# A minibinder against the UPF0125 protein N789_00520

A phenylalanine in a surface loop marks the binding site on N789_00520, a UPF0125 protein from Xanthomonadaceae. Around it lie several arginines and small hydrophobic residues on neighbouring strands. All structures and binding changes described here were computed, and none was measured in the laboratory.

Target sequence, possibly a single domain: MDAPRLRIEVVFALPDRAWHVPLDLPAGATVGEALAHADLDAKVPGWREATVALAIFSRPATSETVLHDGDRIELVRALRTDPKQARRERAGGKEKRRE

Starting minibinder, 90 residues: MTAKEAFDKIVKKVEKESKSDKDYYYMLERELKKLGKKYSLEEILDLIDELLEDMEKSEDMTSMAILIQTALDIFAKVFGPEFPIRFYEQ

Modelled complex:
Amino acid sequence: MDAPRLRIEVVFALPDRAWHVPLDLPAGATVGEALAHADLDAKVPGWREATVALAIFSRPATSETVLHDGDRIELVRALRTDPKQARRERAGGKEKRRE
Amino acid sequence: MTAKEAFDKIVKKVEKESKSDKDYYYMLERELKKLGKKYSLEEILDLIDELLEDMEKSEDMTSMAILIQTALDIFAKVFGPEFPIRFYEQ
Repeated sequence: MDAPRLRIEVVFALPDRAWHVPLDLPAGATVGEALAHADLDAKVPGWREATVALAIFSRPATSETVLHDGDRIELVRALRTDPKQARRERAGGKEKRRE
Repeated sequence: MTAKEAFDKIVKKVEKESKSDKDYYYMLERELKKLGKKYSLEEILDLIDELLEDMEKSEDMTSMAILIQTALDIFAKVFGPEFPIRFYEQ
């Protein structure tokens, strides 16, 4: 018995551009299997290092999450935790040349 | 109403009313686009700063980070090139 096929999209977005990688997978496929299939290293350089979490339709997911037809897998990037704090730390936290 | 109060109301509404993850995402996108058009860029940037501060204190930083990134992506579309990139690590 053949499983139905899933139409999946993997998305990696930057403020000025985005990559959308469409996939066709058998039913029962997981997020981890989708990422392995997508050949992302060639299409989205540096995606593994930039990704800190996985989501489907902006809901948290893991590599073990089972996919459904039409799912939109998102590669979630690291955020700066405090832009105001980062500015203050640069100004005040520098090692002095000492001296 | 502040942008932060409006944002919080949108999230509560979408969480309560959505019927699937796909529905959640598109409801959130629609409501946040409206929010971005209603408030100034400066008010939206202040909102994002507040959300980042909330994330640092959150016991569920992953869920909060995902929400903030969704908002950033939507607001970047609303404001276009004026929208800053300072919220992302290199």

Helix 2 of the binder faced the target's Phe57 and Arg59, helix 4 crossed Ala55 and Val76, and the C-terminal tail ran beside Arg77 to Arg80. Each variant was made from the current lead, initially the starting design, and compared with it.

## The Phe57 face

Judged against the starting design, the K22F/Y25F variant's predicted hold on the target was looser. Both new rings lay against the target's Phe57, as the old side chains had, but removing the hydroxyl of binder Tyr25 cost a hydrogen bond to target Arg72. That loss may have mattered, although the edits were not separated.

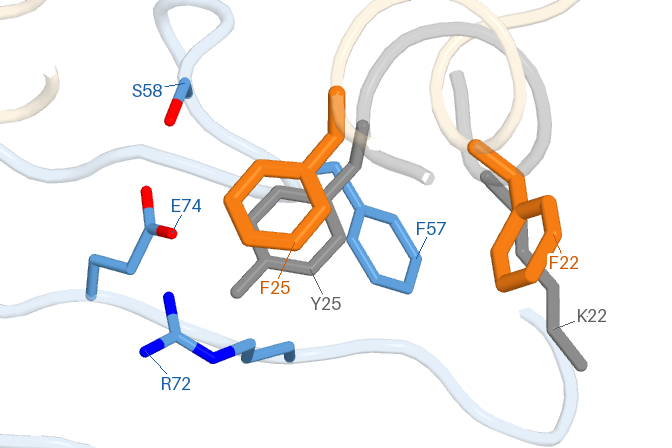
K22F/Y25F near target Phe57 and Arg72, with old side chains gray, new ones orange and target residues blue. These views use one predicted model apiece and draw its polar contacts as dashes; the text counts only contacts that most of the models share.

Y25K/S63W appeared to impair predicted binding. Lys25 formed a salt bridge with target Glu74 and a hydrogen bond to Ser58, but put a positive charge near Arg72, where tyrosine had hydrogen-bonded. Binder Trp63, like the serine before it, only grazed target Pro60. Losing the bond to Arg72 was common to both variants, suggesting that it was useful.

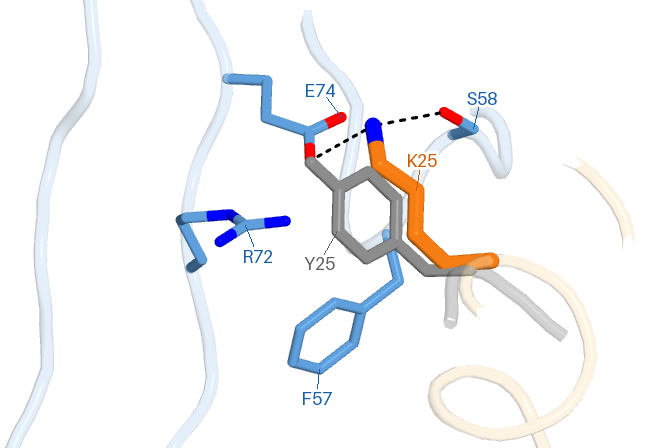
Y25K with target Phe57, Ser58, Arg72 and Glu74.

## Helix 4 and the C-terminal tail

Relative to the current lead, Q69N was predicted to bind better, and it was carried forward. The shorter amide in helix 4 kept its contact with target Val76 and its hydrogen bond to the Arg77 backbone, while no longer resting against Arg77. Binder Glu89 gained a backbone hydrogen bond to that arginine. Asparagine may make the same polar link with less flexibility to give up.

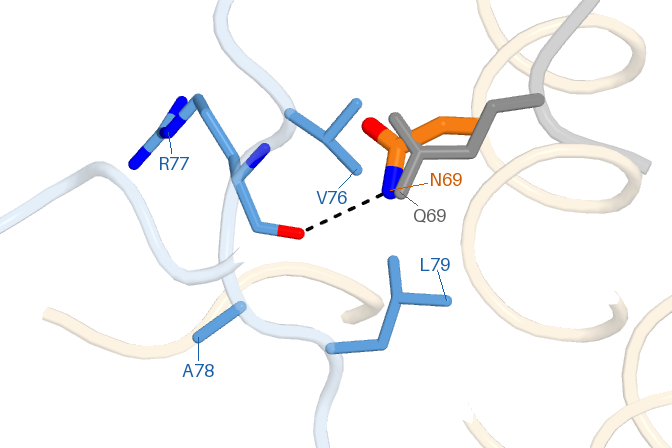
Q69N beside target Val76 and Arg77.

D21L/Y88S pushed computed binding sharply downward. In helix 2, Leu21 added contact with target Ile56 but could not replace the aspartate's salt bridge to Arg59. In the tail, Ser88 made backbone hydrogen bonds to target Arg77 and Ala78, yet lacked the ring that had covered Pro15, Arg77 and Leu79. Binder Phe87 also lost its backbone pairing with target Arg80. Either edit could have contributed.

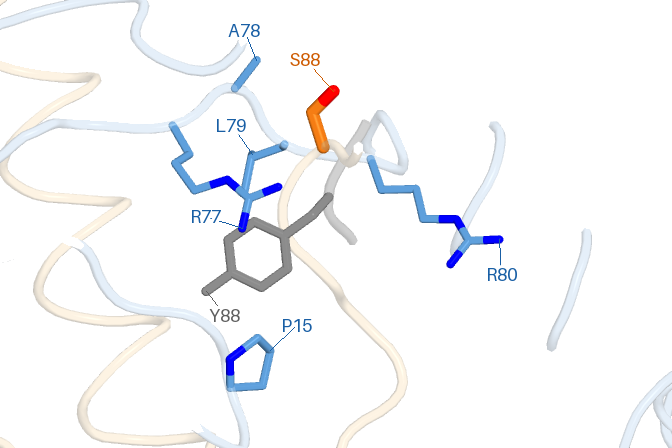
Y88S with target Pro15, Arg77, Ala78 and Leu79.

With D73Q/E89M in place, the modelled binder engaged the target about as well as the current lead, which was retained. Binder residue 73 only brushed target Ala13 before and after. Met89 gave up the glutamate's backbone hydrogen bonds to target Arg77 and Ala78, so these seemed dispensable, or were offset by new contacts such as a salt bridge from binder Asp49 to target Arg87.

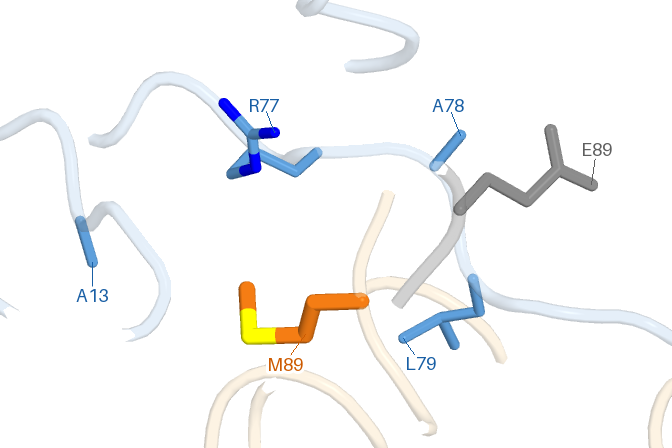
E89M near target Arg77, Ala78 and Leu79, with the old binder laid onto the new pose.

The next change, D73E/I85S, tightened the predicted hold and became the current lead. Longer by a methylene group, Glu73 reached from helix 4 to target Ala18 and formed a salt bridge with Arg72. Ser85 in the tail touched target Pro15, as isoleucine had, while binder Glu89 lost its bond to Arg77. The new charge pair was a plausible cause, but was not isolated.

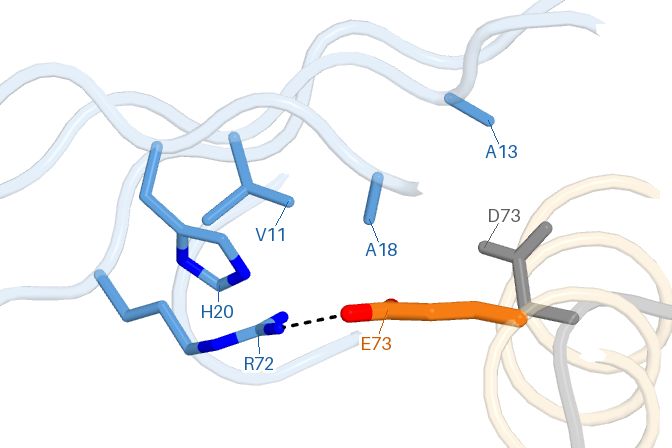
D73E with target Ala13, Ala18 and Arg72.

Against this lead, the T62L/F87Y variant's computed grip was weaker. Leu62 in helix 4 met target Pro60, whereas threonine had just skimmed Ala53, and Tyr87 preserved the backbone pairing with Arg80. Binder Arg86 came near the like-charged target Arg90, but the contacts offered no firm explanation.

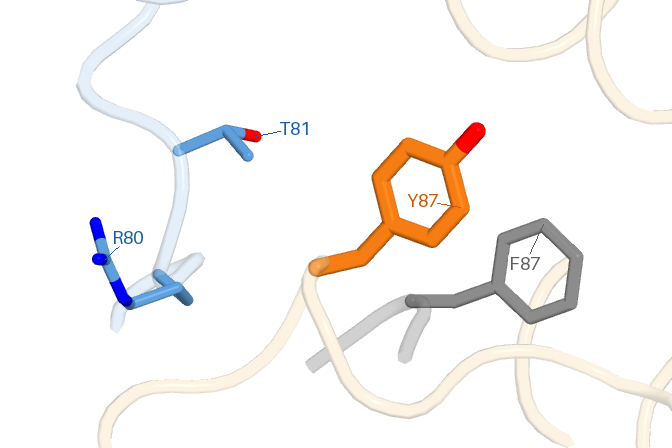
F87Y beside target Arg80 and Thr81.

R86P appeared to weaken binding in the model. The tail arginine had scarcely met target Arg80, whereas proline paired with it through the backbone. However, the pose shifted, and binder Glu89 lost its contacts with target Ala78 and Arg80. Proline restricts backbone geometry and may have displaced the tail, a cost that new salt bridges from binder Asp46 and Asp49 to target Arg87 apparently did not repay.

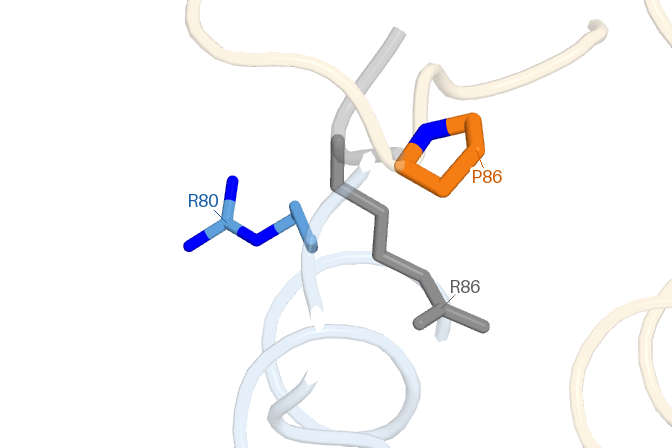
R86P at target Arg80, with the old binder laid onto the new pose.

## Around Arg59 and Arg72

Relative to the current lead, D21L/Q90S was expected to bind worse. Leu21 lay against target Phe57 and Arg59, again without the salt bridge, and the binder's terminal Ser90 lost the glutamine's faint contacts. Both variants containing D21L had now declined, suggesting that a carboxylate suited this position better than added hydrophobic surface.

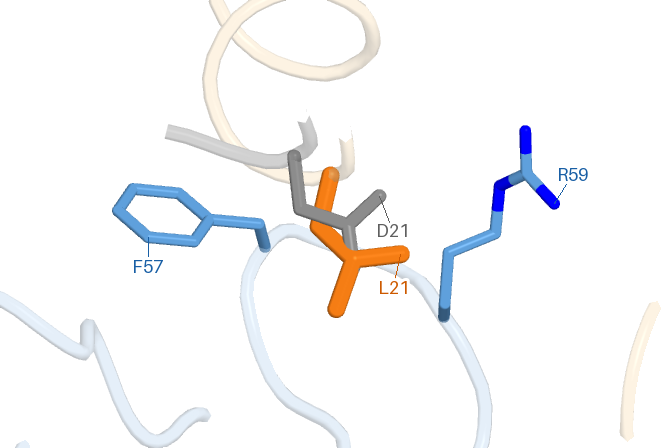
D21L with target Phe57 and Arg59.

Y24D/E73Y drove predicted binding steeply down. Asp24 in helix 2 replaced the tyrosine's packing against target Arg59 with a salt bridge, while Tyr73 touched Ala13 but abandoned Ala18 and the salt bridge to Arg72. Since binder Glu15 and Asp21 already served Arg59, another acid there may have been poor compensation for leaving Arg72 without one.

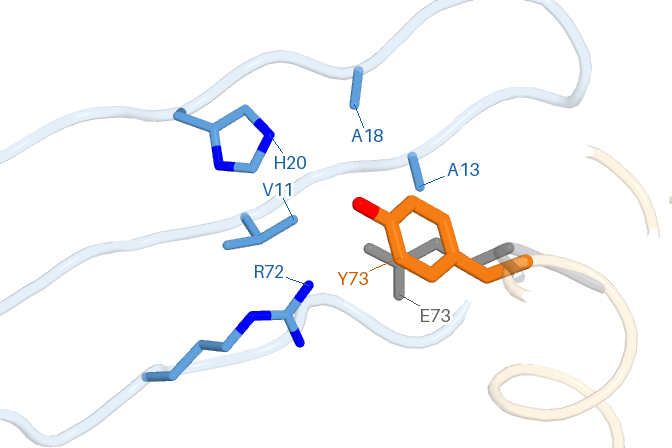
E73Y with target Ala13, Ala18 and Arg72.

## The hydrophobic centre

With A65V in place, the target was predicted to be engaged about as well as by the current lead, and the edit was not kept. Valine in helix 4 settled against target Val52, Val76 and Leu79, where alanine had made only glancing contact. There seemed to be room for a larger group, but little reward for filling it.

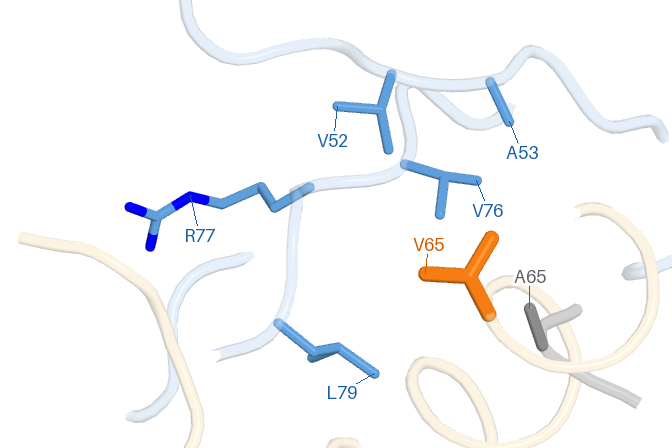
A65V among target Val52, Val76 and Leu79.

The neighbouring edit, I66L, loosened the computed hold. Leucine retained the isoleucine's contacts with target Ala55, Ser58, Pro60 and Val76 and added Arg59, but binder Asn69 lost its hydrogen bond to the Arg77 backbone. Moving the side-chain branch may have altered how helix 4 was seated.

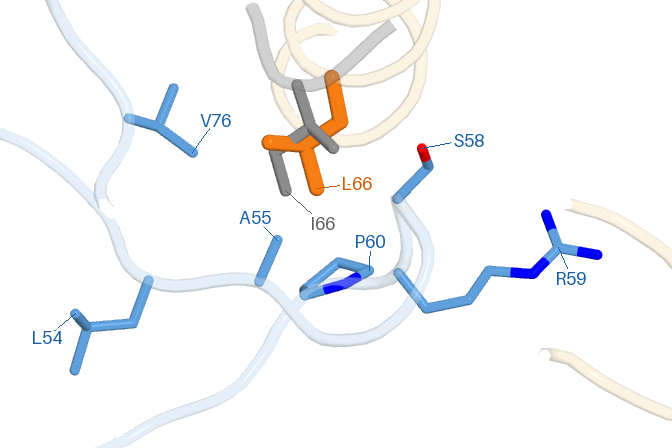
I66L among target Ala55, Ser58, Pro60 and Val76.

The I66M variant's predicted hold was also looser than the current lead's. Methionine touched the same target residues as isoleucine, while binder Ser85 lost contact with target Pro15. The local contacts did not explain the decline, but both replacements lacked β-branching, which suggested a preference for isoleucine's compact shape.

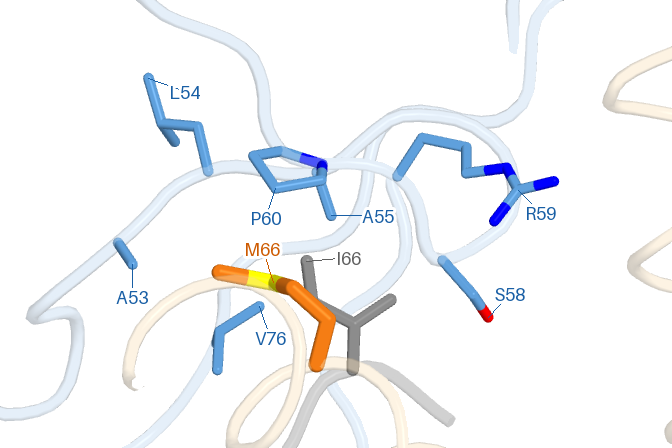
I66M among target Ala55, Ser58, Pro60 and Val76.

## The flanking loops and strand

Y24R/L45A appeared to improve predicted binding and became the current lead. Arg24 still lay against target Arg59, as tyrosine had, and added hydrogen bonds to the backbone of Phe57 and Ser58. A guanidinium group is a good donor to backbone carbonyls, which may have outweighed the nearby like charge. Position 45 in helix 3 had no lasting target contact in either form, although an indirect effect could not be excluded.

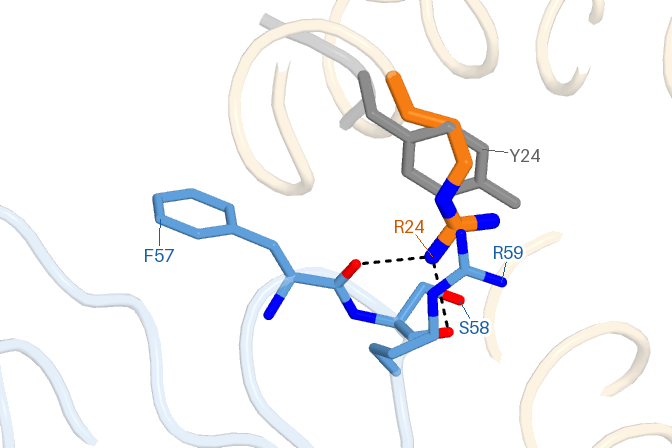
Y24R with target Phe57, Ser58 and Arg59.

Relative to the new lead, R86P/F87Y was predicted to bind about the same and was set aside. Binder residue 86 remained marginal to target Arg80, and residue 87 kept its backbone pairing with it. The pose shifted, and binder Tyr88 exchanged target Pro15 for Ala13. Each edit had appeared in a weaker variant before, so their effects seemed to depend on context.

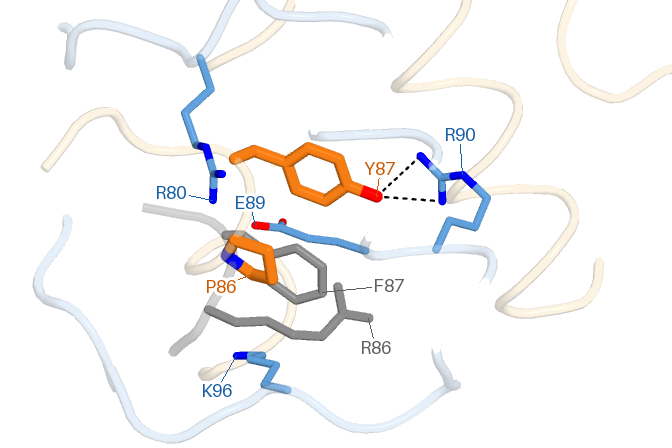
R86P/F87Y with target Arg80, Glu89 and Arg90.

I68S/N69Q moved computed binding downward. Ser68 in helix 4 largely withdrew from target Leu79, which isoleucine had covered. Gln69 hydrogen-bonded to the backbone of target Leu75 as well as Arg77, and binder Glu89 regained its bond to Arg77, but these did not suffice. The earlier preference for asparagine and the lost hydrophobic contact could each account for the result.

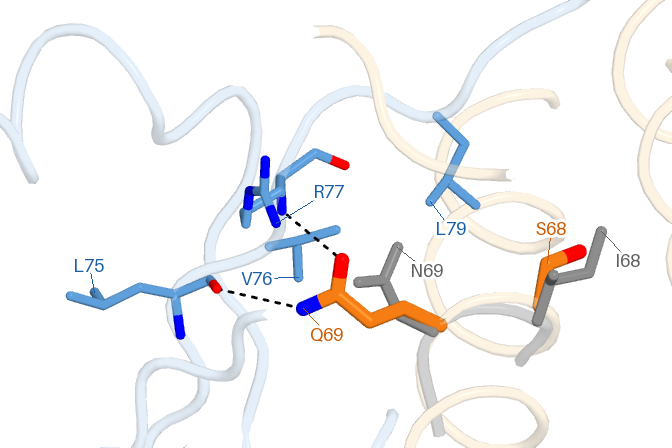
I68S/N69Q beside target Leu75, Val76, Arg77 and Leu79.

## What the target wants from a binder

The best design carried Y24R/L45A/Q69N/D73E/I85S. Its modelled interface was confident, and its predicted binding far exceeded that of the starting design.

Final sequence: MTAKEAFDKIVKKVEKESKSDKDRYYMLERELKKLGKKYSLEEIADLIDELLEDMEKSEDMTSMAILINTALEIFAKVFGPEFPSRFYEQ

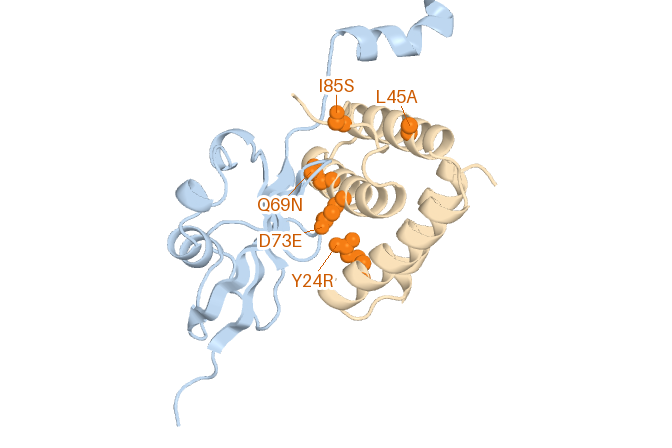
The final complex, with the target pale blue, the binder pale orange and side chains that differ from the start as orange spheres.

The predictions favored a closely fitted hydrophobic centre with well-placed polar groups around it. The clearest preferences, from single edits, were isoleucine at binder position 66, over target Ala55 and Val76, and asparagine at 69, bonded to the Arg77 backbone. Paired edits also supported acids at binder positions 21 and 73, facing target Arg59 and Arg72, tyrosine at 25 spanning Phe57 and Arg72, and arginine at 24 donating to the loop backbone. Target Leu79 appeared best covered by large side chains such as binder Ile68 and Tyr88.

The predictions argued against exchanging those acids for hydrophobic residues, placing lysine next to target Arg72, shrinking the cover over Leu79, or substituting leucine or methionine at binder position 66. Extra contacts or salt bridges did not reliably help, and were best sought while leaving these anchors intact.